Mutations at the interface of a nanobody designed against a putative C1-family regulator

The surface covered by the nanobody was a largely helical patch on a protein from Enterobacteriaceae, tentatively described as a regulator of the C1 family. The patch mixed aliphatic side chains with charged ones and extended into the neighbouring loops. All structures here were computed rather than measured, and any effect on binding is likewise a prediction.

Target sequence: MNLGEYLHHSRITQKDFAEIVGVTQGMVSHVITGRAKLTGGKVLRWCEATGWVVTPHEIDSSTYPNPTDGIPVDYQANTQPTLGVDS

Starting nanobody sequence: DVQLVESGGGSVQAGGSLRLSCAASGRDSIIYANAWFRQAPGKEREFVVAILWRSGDTSYADSVKGRFTISVDNAKDTVYLQMNSLKPEDTAVYYCAAMARDRRTGEVSFYWGLGTQVTVSS

Backbone model:
């Protein structure tokens, strides 16, 4: 999912997210709208702050060309999210 | 749901120190980030500090940089806020927050504690 979708579904404000990752709310807004490109080590920091539901590939596919690049192995899709839980 | 229990608040003289604790109890959730916020009477809630558990990366509000230090104990699911060189302006209710991912559904959520009072006398 993209960052804007993540913030909407998680009910985390752009302001709170910006403070958690150590940037301005305007920077978060510009990344969501495509006015600013998130690059380098900041990509990984923002992805971690989303619990890896936003992936490095989704933010910077040129640096992270494979869908699981930069994701810790224990956060990759080996979880069984539907076991005994409504879909 | 994640439950957060704060402790360590109290009254101190300016220049003193306090250490806040926030113990988390999760059902089927993995905490991946914690934060502290504070709110003084008649003021909006303001950010203090955050930590990302896996990387250890931190973000501090400018007003507390160099005086406050966040740390985590992964084994106890507990986050600490060491507050040094306290000023009367640090007087507020301090709230612990946690960002957690549900192990079963993968859903991410933001959780808040009830707050602990910190009072710094001049």
């Amino acid at each position: 999912m993209n960052l804007g979708e993540y913030l909407h579904h998680s009910r985390i404000t752009q302001k709170d997210f910006a403070e958690i990752v150590g940037v301005t709310q305007g920077m978060v807004s510009h990344v969501i709208t495509g006015r600013a490109k998130l690059t380098g080590g900041k990509v990984l920091r923002w992805c971690e702050a989303t619990g890896w539901v936003v992936t490095p590939h989704e933010i910077d596919s040129s640096t992270y060309p494979n869908p699981t690049d930069g994701i810790p192995v224990d956060y990759q899709a080996n979880t069984q999210p539907t076991l005994g839980v409504d879909s | 749901d994640v439950q957060l229990v704060e402790s360590g608040g109290g009254s101190v003289q300016a220049g003193g120190s306090l250490r806040l604790s926030c113990a988390a109890s999760g059902r089927d959730s993995i905490i991946y980030a914690n934060a502290w916020f504070r709110q003084a009477p008649g003021k909006e809630r303001e950010f203090v500090v955050a930590i990302l558990w896996r990387s250890g990366d931190t973000s501090y509000a400018d007003s507390v940089k160099g005086r406050f230090t966040i740390s985590v104990d992964n084994a106890k699911d507990t986050v600490y806020l060491q507050m040094n060189s306290l000023k009367p302006e640090d007087t507020a209710v301090y709230y612990c927050a946690a960002m957690a991912r549900d192990r079963r559904t993968g859903e991410v959520s933001f959780y808040w504690g009830l707050g602990t009072q910190v009072t710094v006398s001049s």

In the starting model, binder residues F47, A50, M99 and F110 gathered around target I20, and the binder's framework R45 formed a salt bridge with target D16. In CDR2, L52 lay against target R45, E48 and A49, while R54 and S55 hydrogen bonded to target E48. Y32 in CDR1 and V108 in CDR3 both reached target Y6. Each variant was made from, and compared with, the best design up to that point, called the template.

The first variant, S55N+S59N, was inferior by the score. Binder S55 had made two hydrogen bonds with target E48, one involving backbone, whereas N55 hardly reached it. Binder S59 had bonded to target R45 and to the backbone of I20 and G22; N59 bonded instead to the backbone of target E19 and rested against G22. A backbone hydrogen bond between binder T58 and target R45 also disappeared. The longer amides probably fitted poorly where short hydroxyls had found several partners, although the two mutations could not be judged separately.

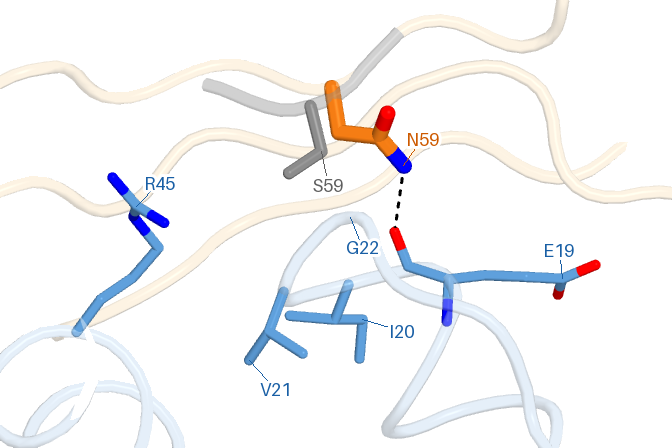
Binder S59N near target E19, I20, G22 and R45, with the old side chain in gray, the new one in orange and target residues in blue. Each close-up shows one of several predicted models, with close polar atoms joined by dashes; the discussion ignores those that don't recur across predictions.

I30W+S59T+V108S was superior by the score and became the template. Where I30 had only grazed target Y75, the broad ring of W30 packed against it. T59 retained a hydroxyl, and with it the bonds to target R45 and the I20 backbone, though not the bond to G22. S108 stayed against target Y6 and added a backbone hydrogen bond with S10. Either new contact could have contributed, but no single mutation could be credited.

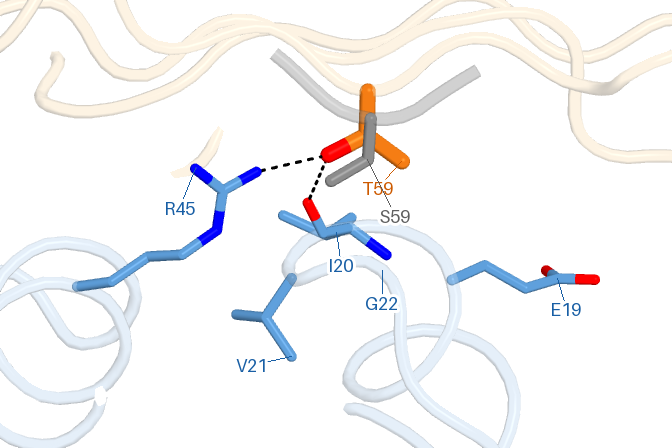
Binder S59T beside target residues E19 to G22 and R45.

T59Y+R103V proved inferior to this template by the score. Y59 lay against target G22 but made neither of the threonine's hydrogen bonds, presumably because its hydroxyl sat too far from the main chain. Binder position 103 in CDR3 was marginal throughout, brushing target P81 as arginine and L83 as valine. The change at 59 was therefore the likelier cause.

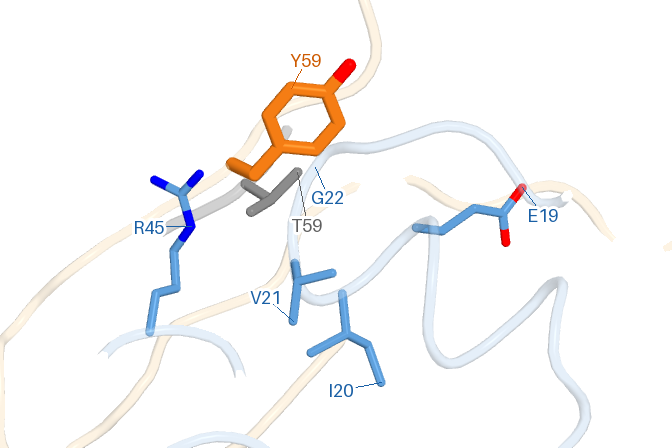
Binder T59Y with target I20, G22 and R45.

With W30N+D57Y+S109T, the score was essentially unchanged, and the template was kept. N30 gave up the packing against target Y75, which binder R101 now touched instead. In CDR2, D57 had formed a salt bridge with target R45, and Y57 replaced this with packing against target V21 and R45. T109 lost only a glancing contact with target S10. The gains and losses may have offset one another.

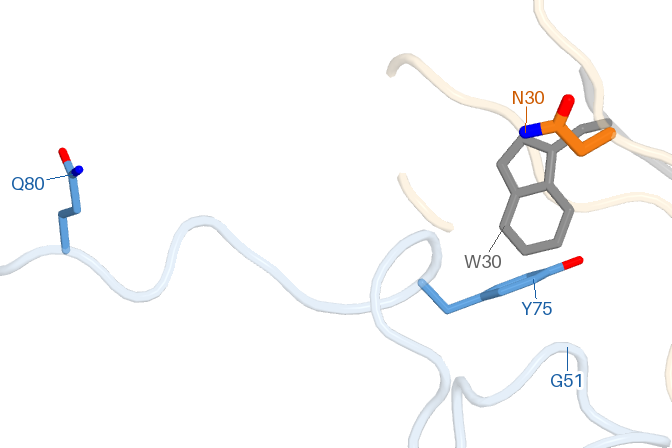
Binder W30N with target G51, Y75 and Q80.

Y32W+T105R also scored level with the template and was not adopted. Like the tyrosine, W32 covered target A49, T50 and G51, but its hydrogen bond went to the A49 backbone rather than to Y6. Binder position 105 had no lasting contact with the target as either residue. One aromatic hydrogen bond donor at 32 thus appeared able to stand in for another.

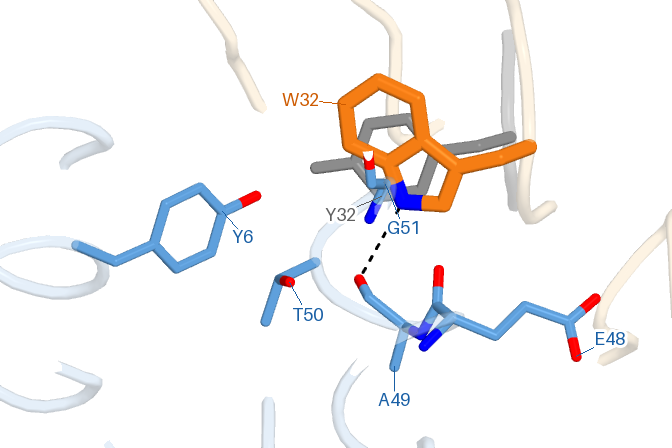
Binder Y32W alongside target Y6, A49, T50 and G51.

Y32Q+S108Y+F110M was neither superior nor inferior by the score, so the template stood. Q32 kept only the contact with target G51. Y108 lost the backbone bond with target S10 but spanned Y6 and V53, and M110 remained on target I12 while exchanging I20 for D16. Binder R101 lost its hold on target G51 and V53, while binder L52, T59 and M99 each gained packing. An aromatic ring did not seem essential at either 32 or 110.

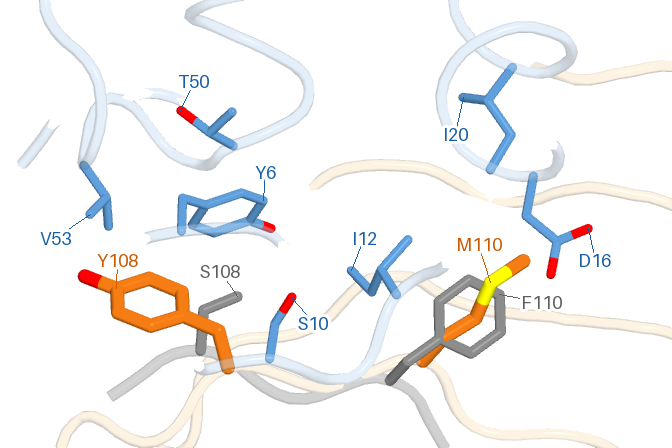
Binder S108Y and F110M among target Y6, S10, I12, D16, I20 and V53.

W30K+Y32W+S55G was inferior by the score. K30 still lay against target Y75, and W32 made the same contacts as when it had been tolerated earlier. G55 preserved the backbone hydrogen bond with target E48 but, having no side chain, lost the serine's second bond. Binder R54 and R101 also shed some packing. As with S55N, a poorer result accompanied removal of the serine hydroxyl, which suggested that it mattered, although a cost from K30 could not be excluded.

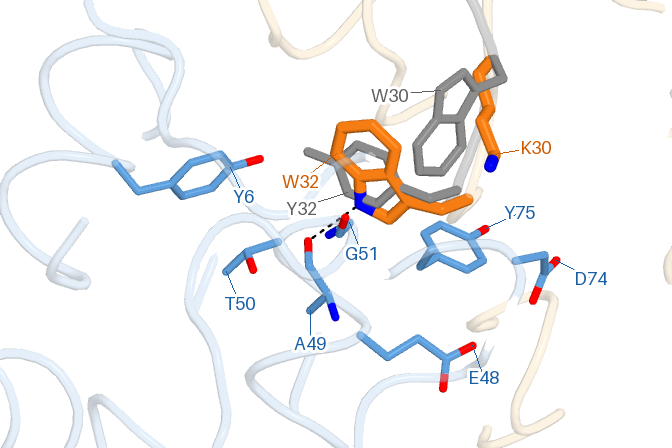
Binder Y32W and W30K with target Y6, A49, T50, G51 and Y75.

The score also placed D57Q+T58G+R101S below the template. Neutral Q57 touched target R45 without the salt bridge, and G58 lost a faint contact with the same residue. Binder R101 had bonded to the backbone of target G51 and packed against G51 and V53, whereas the short S101 scarcely reached G51. Binder F47 also came away from target I20. Because the salt bridge and the R101 contacts had each been lost before without a net penalty, the decline may have reflected accumulated losses or added flexibility from the glycine.

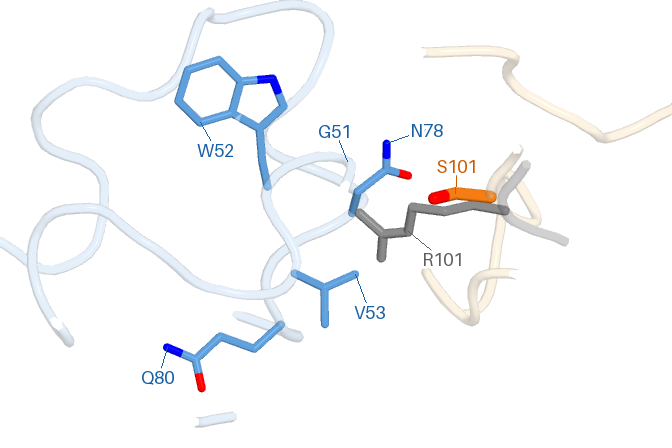
Binder R101S near target G51, W52 and V53.

D57Y+F110H was comparable to the template by the score and was set aside. Y57 both packed against target R45 and hydrogen bonded to it, plausibly making up for the salt bridge. H110 left target I20, as did binder F47, but it kept target I12, touched R11 and bonded to the S10 backbone. Contact with target I12 was the feature shared by phenylalanine, methionine and histidine at this position.

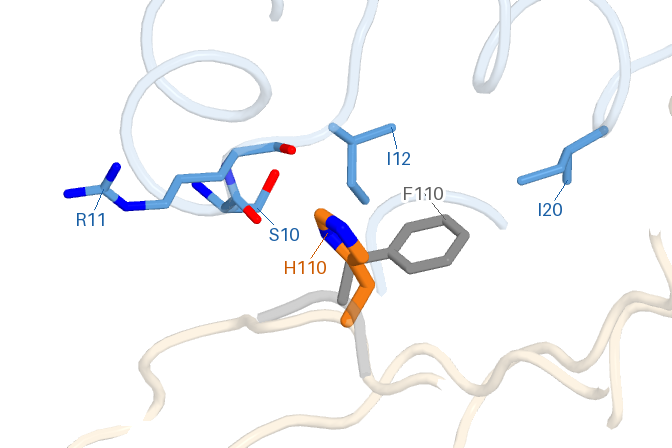
Binder F110H with target S10, R11, I12 and I20.

A50G+L52N+R54H was far inferior by the score. The variant could not be placed reliably on the target, so only the former contacts could be read. A50 had touched target I20, and L52 had rested on target E48 and A49. R54 had supplied a backbone bond with target E48, packing against E48, P72 and Y75, and a salt bridge with D74. Removing nonpolar surface and a long cationic side chain together probably deprived CDR2 of much of its grip.

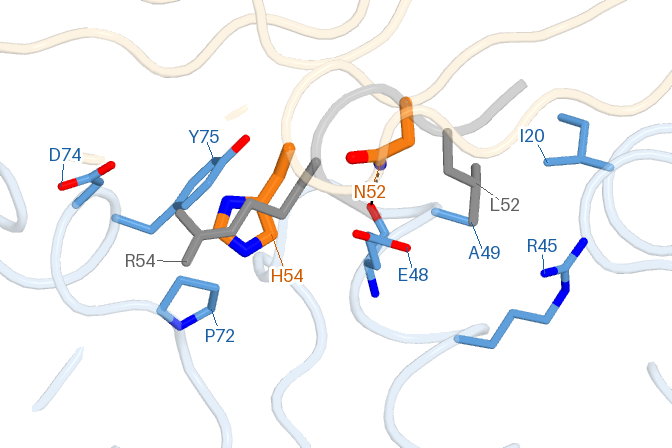
Binder R54H and L52N with target E48, A49, P72, D74 and Y75.

Y32N+F110I was superior by the score, and both mutations were carried forward. The smaller N32 gave up the bond to target Y6, bonded to the A49 backbone and stayed against T50 and G51. I110 kept target I12 but no longer reached I20. Elsewhere, binder M99 gained packing against target F17 and A49, and binder L52 against target R45, while W30 lost target Y75 and R101 lost target G51. Smaller side chains may have let the centre of the interface settle more closely, though similar gains had accompanied Y32Q+S108Y+F110M without benefit.

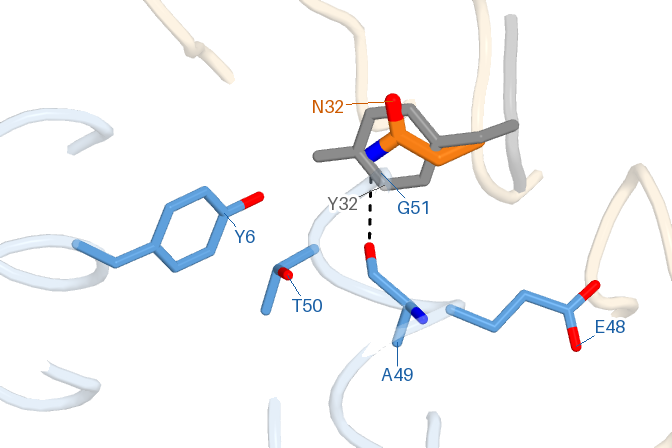
Binder Y32N beside target Y6, A49, T50 and G51.

Against the updated template, A50L+L52I+T59S was greatly inferior by the score, and no dependable model of its complex emerged. Serine at 59 had bonded well in the starting design, so suspicion fell on the other two mutations. Leucine may have been too large for the space between binder position 50 and target I20. Isoleucine, which branches closer to the backbone, may not have reproduced the fit of L52 across target R45, E48 and A49.

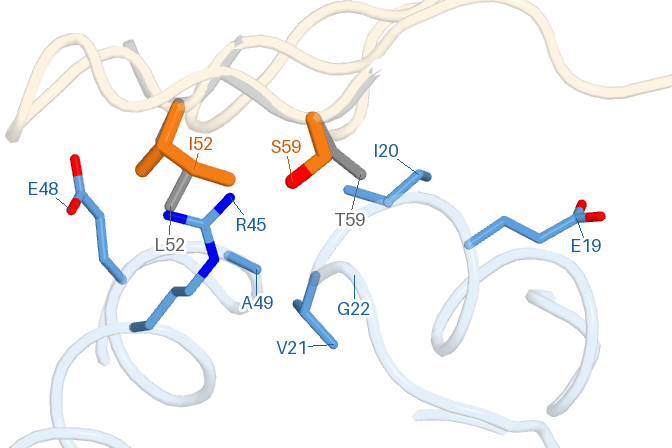
Binder L52I and T59S, laid onto the template's pose, with target I20, G22, R45, E48 and A49.

A50L+L52N+R54V likewise fell far below the template by the score, and its position on the target was uncertain. It again put a larger residue beside target I20, and it replaced the nonpolar L52 with an amide. Valine could not supply the salt bridge that R54 had made with target D74, and was probably too short to reach P72 and Y75. Any of these changes could have been responsible.

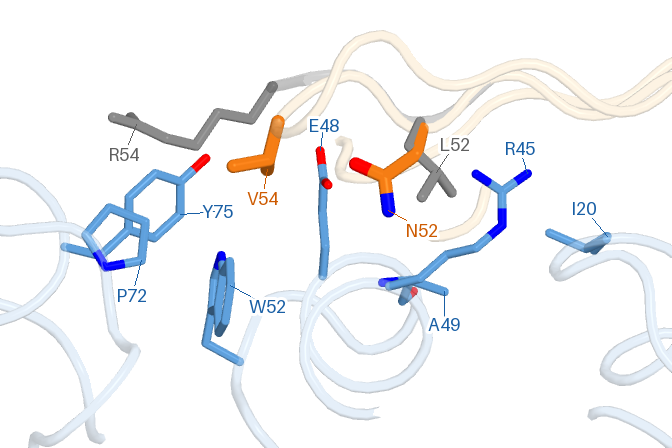
Binder R54V and L52N, superimposed on the template's pose, with target R45, E48, A49, P72 and Y75.

L52F+D57Y was inferior by the score. F52 kept the leucine's partners and added target I20 and V21, while Y57 exchanged the salt bridge with target R45 for a hydrogen bond and packing. However, binder N32 lost its bond to target A49 and its contact with T50, and binder T58 lost a backbone bond with target R45. Since D57Y had twice appeared in variants that scored level with their template, the phenylalanine was the more likely liability, its bulk perhaps shifting the loops even as it touched more of the target.

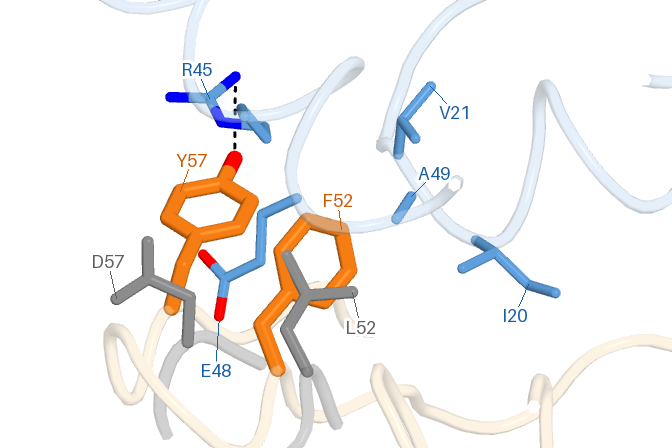
Binder L52F and D57Y with target I20, V21, R45, E48 and A49.

By the score, N32R+D57W+S109K was inferior by a wide margin. R32 lay against target G51 and Y75 but lost the asparagine's bond to A49 and contact with T50. W57 packed against target R45 with no salt bridge, and the hydrogen bonds from binder T58 and T59 to that arginine vanished too. K109, like the serine, only skimmed target S10. Stripping target R45 of its polar partners offered one explanation, although the long, charged side chain at 32 may also have contributed.

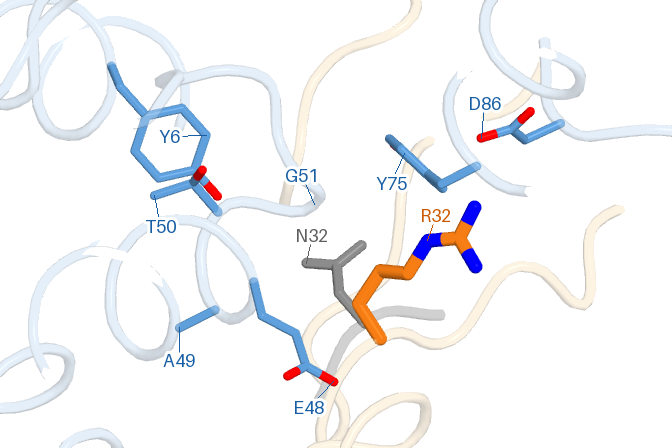
Binder N32R near target A49, T50, G51 and Y75.

A50W+L52Y+M99V was also far inferior by the score and yielded no trustworthy binding geometry. In the template, A50 and L52 had sat directly against the target helices, and M99 had touched target Y6, I12, F17, I20 and A49. Two large rings in CDR2 probably prevented the surfaces from meeting. The effect of shortening residue 99 could not be separated from theirs.

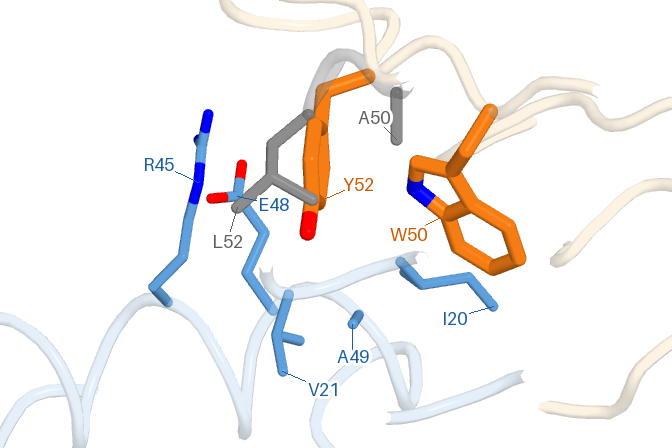
Binder L52Y and A50W, placed on the template's pose, with target I20, V21, R45, E48 and A49.

W30I+W53L+M99I was superior by the score and was adopted. W30 had no longer held a steady contact, and I30 only brushed target Y75; binder position 53 merely grazed target E48 before and after. I99 retained just target I12 of the methionine's partners. Meanwhile, binder A35 gained packing against target I20, and R101 recovered its bond to the target G51 backbone. N32 moved its hydrogen bond from target A49 to Y75, a residue that binder R54 no longer touched. The contacts of the mutated residues did not explain the gain, which may have come from these surrounding adjustments.

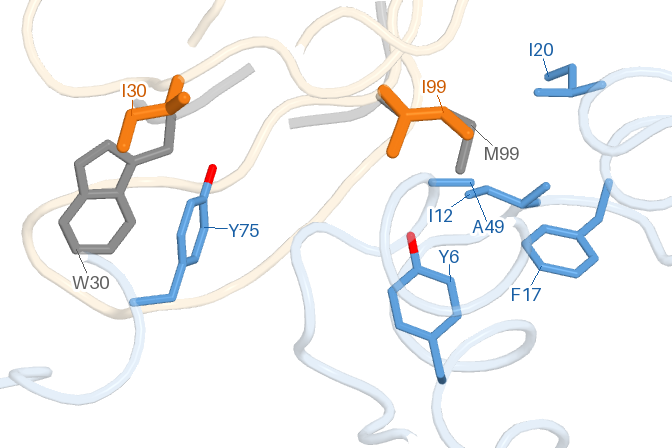
Binder M99I and W30I with target Y6, I12, F17, I20, A49 and Y75.

This last variant was the best design overall, far superior to the start by the score, and its interface was predicted with confidence. Because position 30 had returned to isoleucine, its net mutations were Y32N+W53L+S59T+M99I+V108S+F110I.

Final nanobody sequence: DVQLVESGGGSVQAGGSLRLSCAASGRDSIINANAWFRQAPGKEREFVVAILLRSGDTTYADSVKGRFTISVDNAKDTVYLQMNSLKPEDTAVYYCAAIARDRRTGESSIYWGLGTQVTVSS

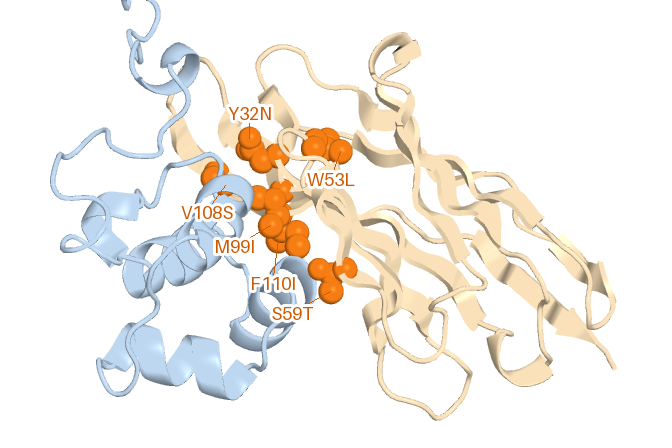
The whole final complex, with the target in pale blue, the binder in pale orange and side chains that differ from the start as orange spheres.

Taken together, the predictions favored a binder whose CDR2 fitted closely against target I20 and the helix bearing R45, E48 and A49. That meant a small alanine at binder position 50, leucine at 52, and arginine at 54 to reach target D74. Short hydroxyl side chains were preferred at 55, for target E48, and at 59, for target R45. Position 57 accepted aspartate or tyrosine, both capable of a polar bond to that arginine. Binder framework residues F37, R45 and F47 covered target D16, E19 and I20 but were never varied.

Around this core, the predictions favored asparagine at binder position 32, isoleucines at 99 and 110 against target I12, serine at 108 beside target Y6, and arginine at 101 reaching target G51 and V53, with positions 32, 108 and 110 tolerating alternatives. They disfavored changing 50 and 52 together, placing an aromatic ring at 52, replacing the short hydroxyls at 55 or 59, and combining arginine at 32 with tryptophan at 57. Because every variant carried several mutations, these preferences for individual positions remained inferences.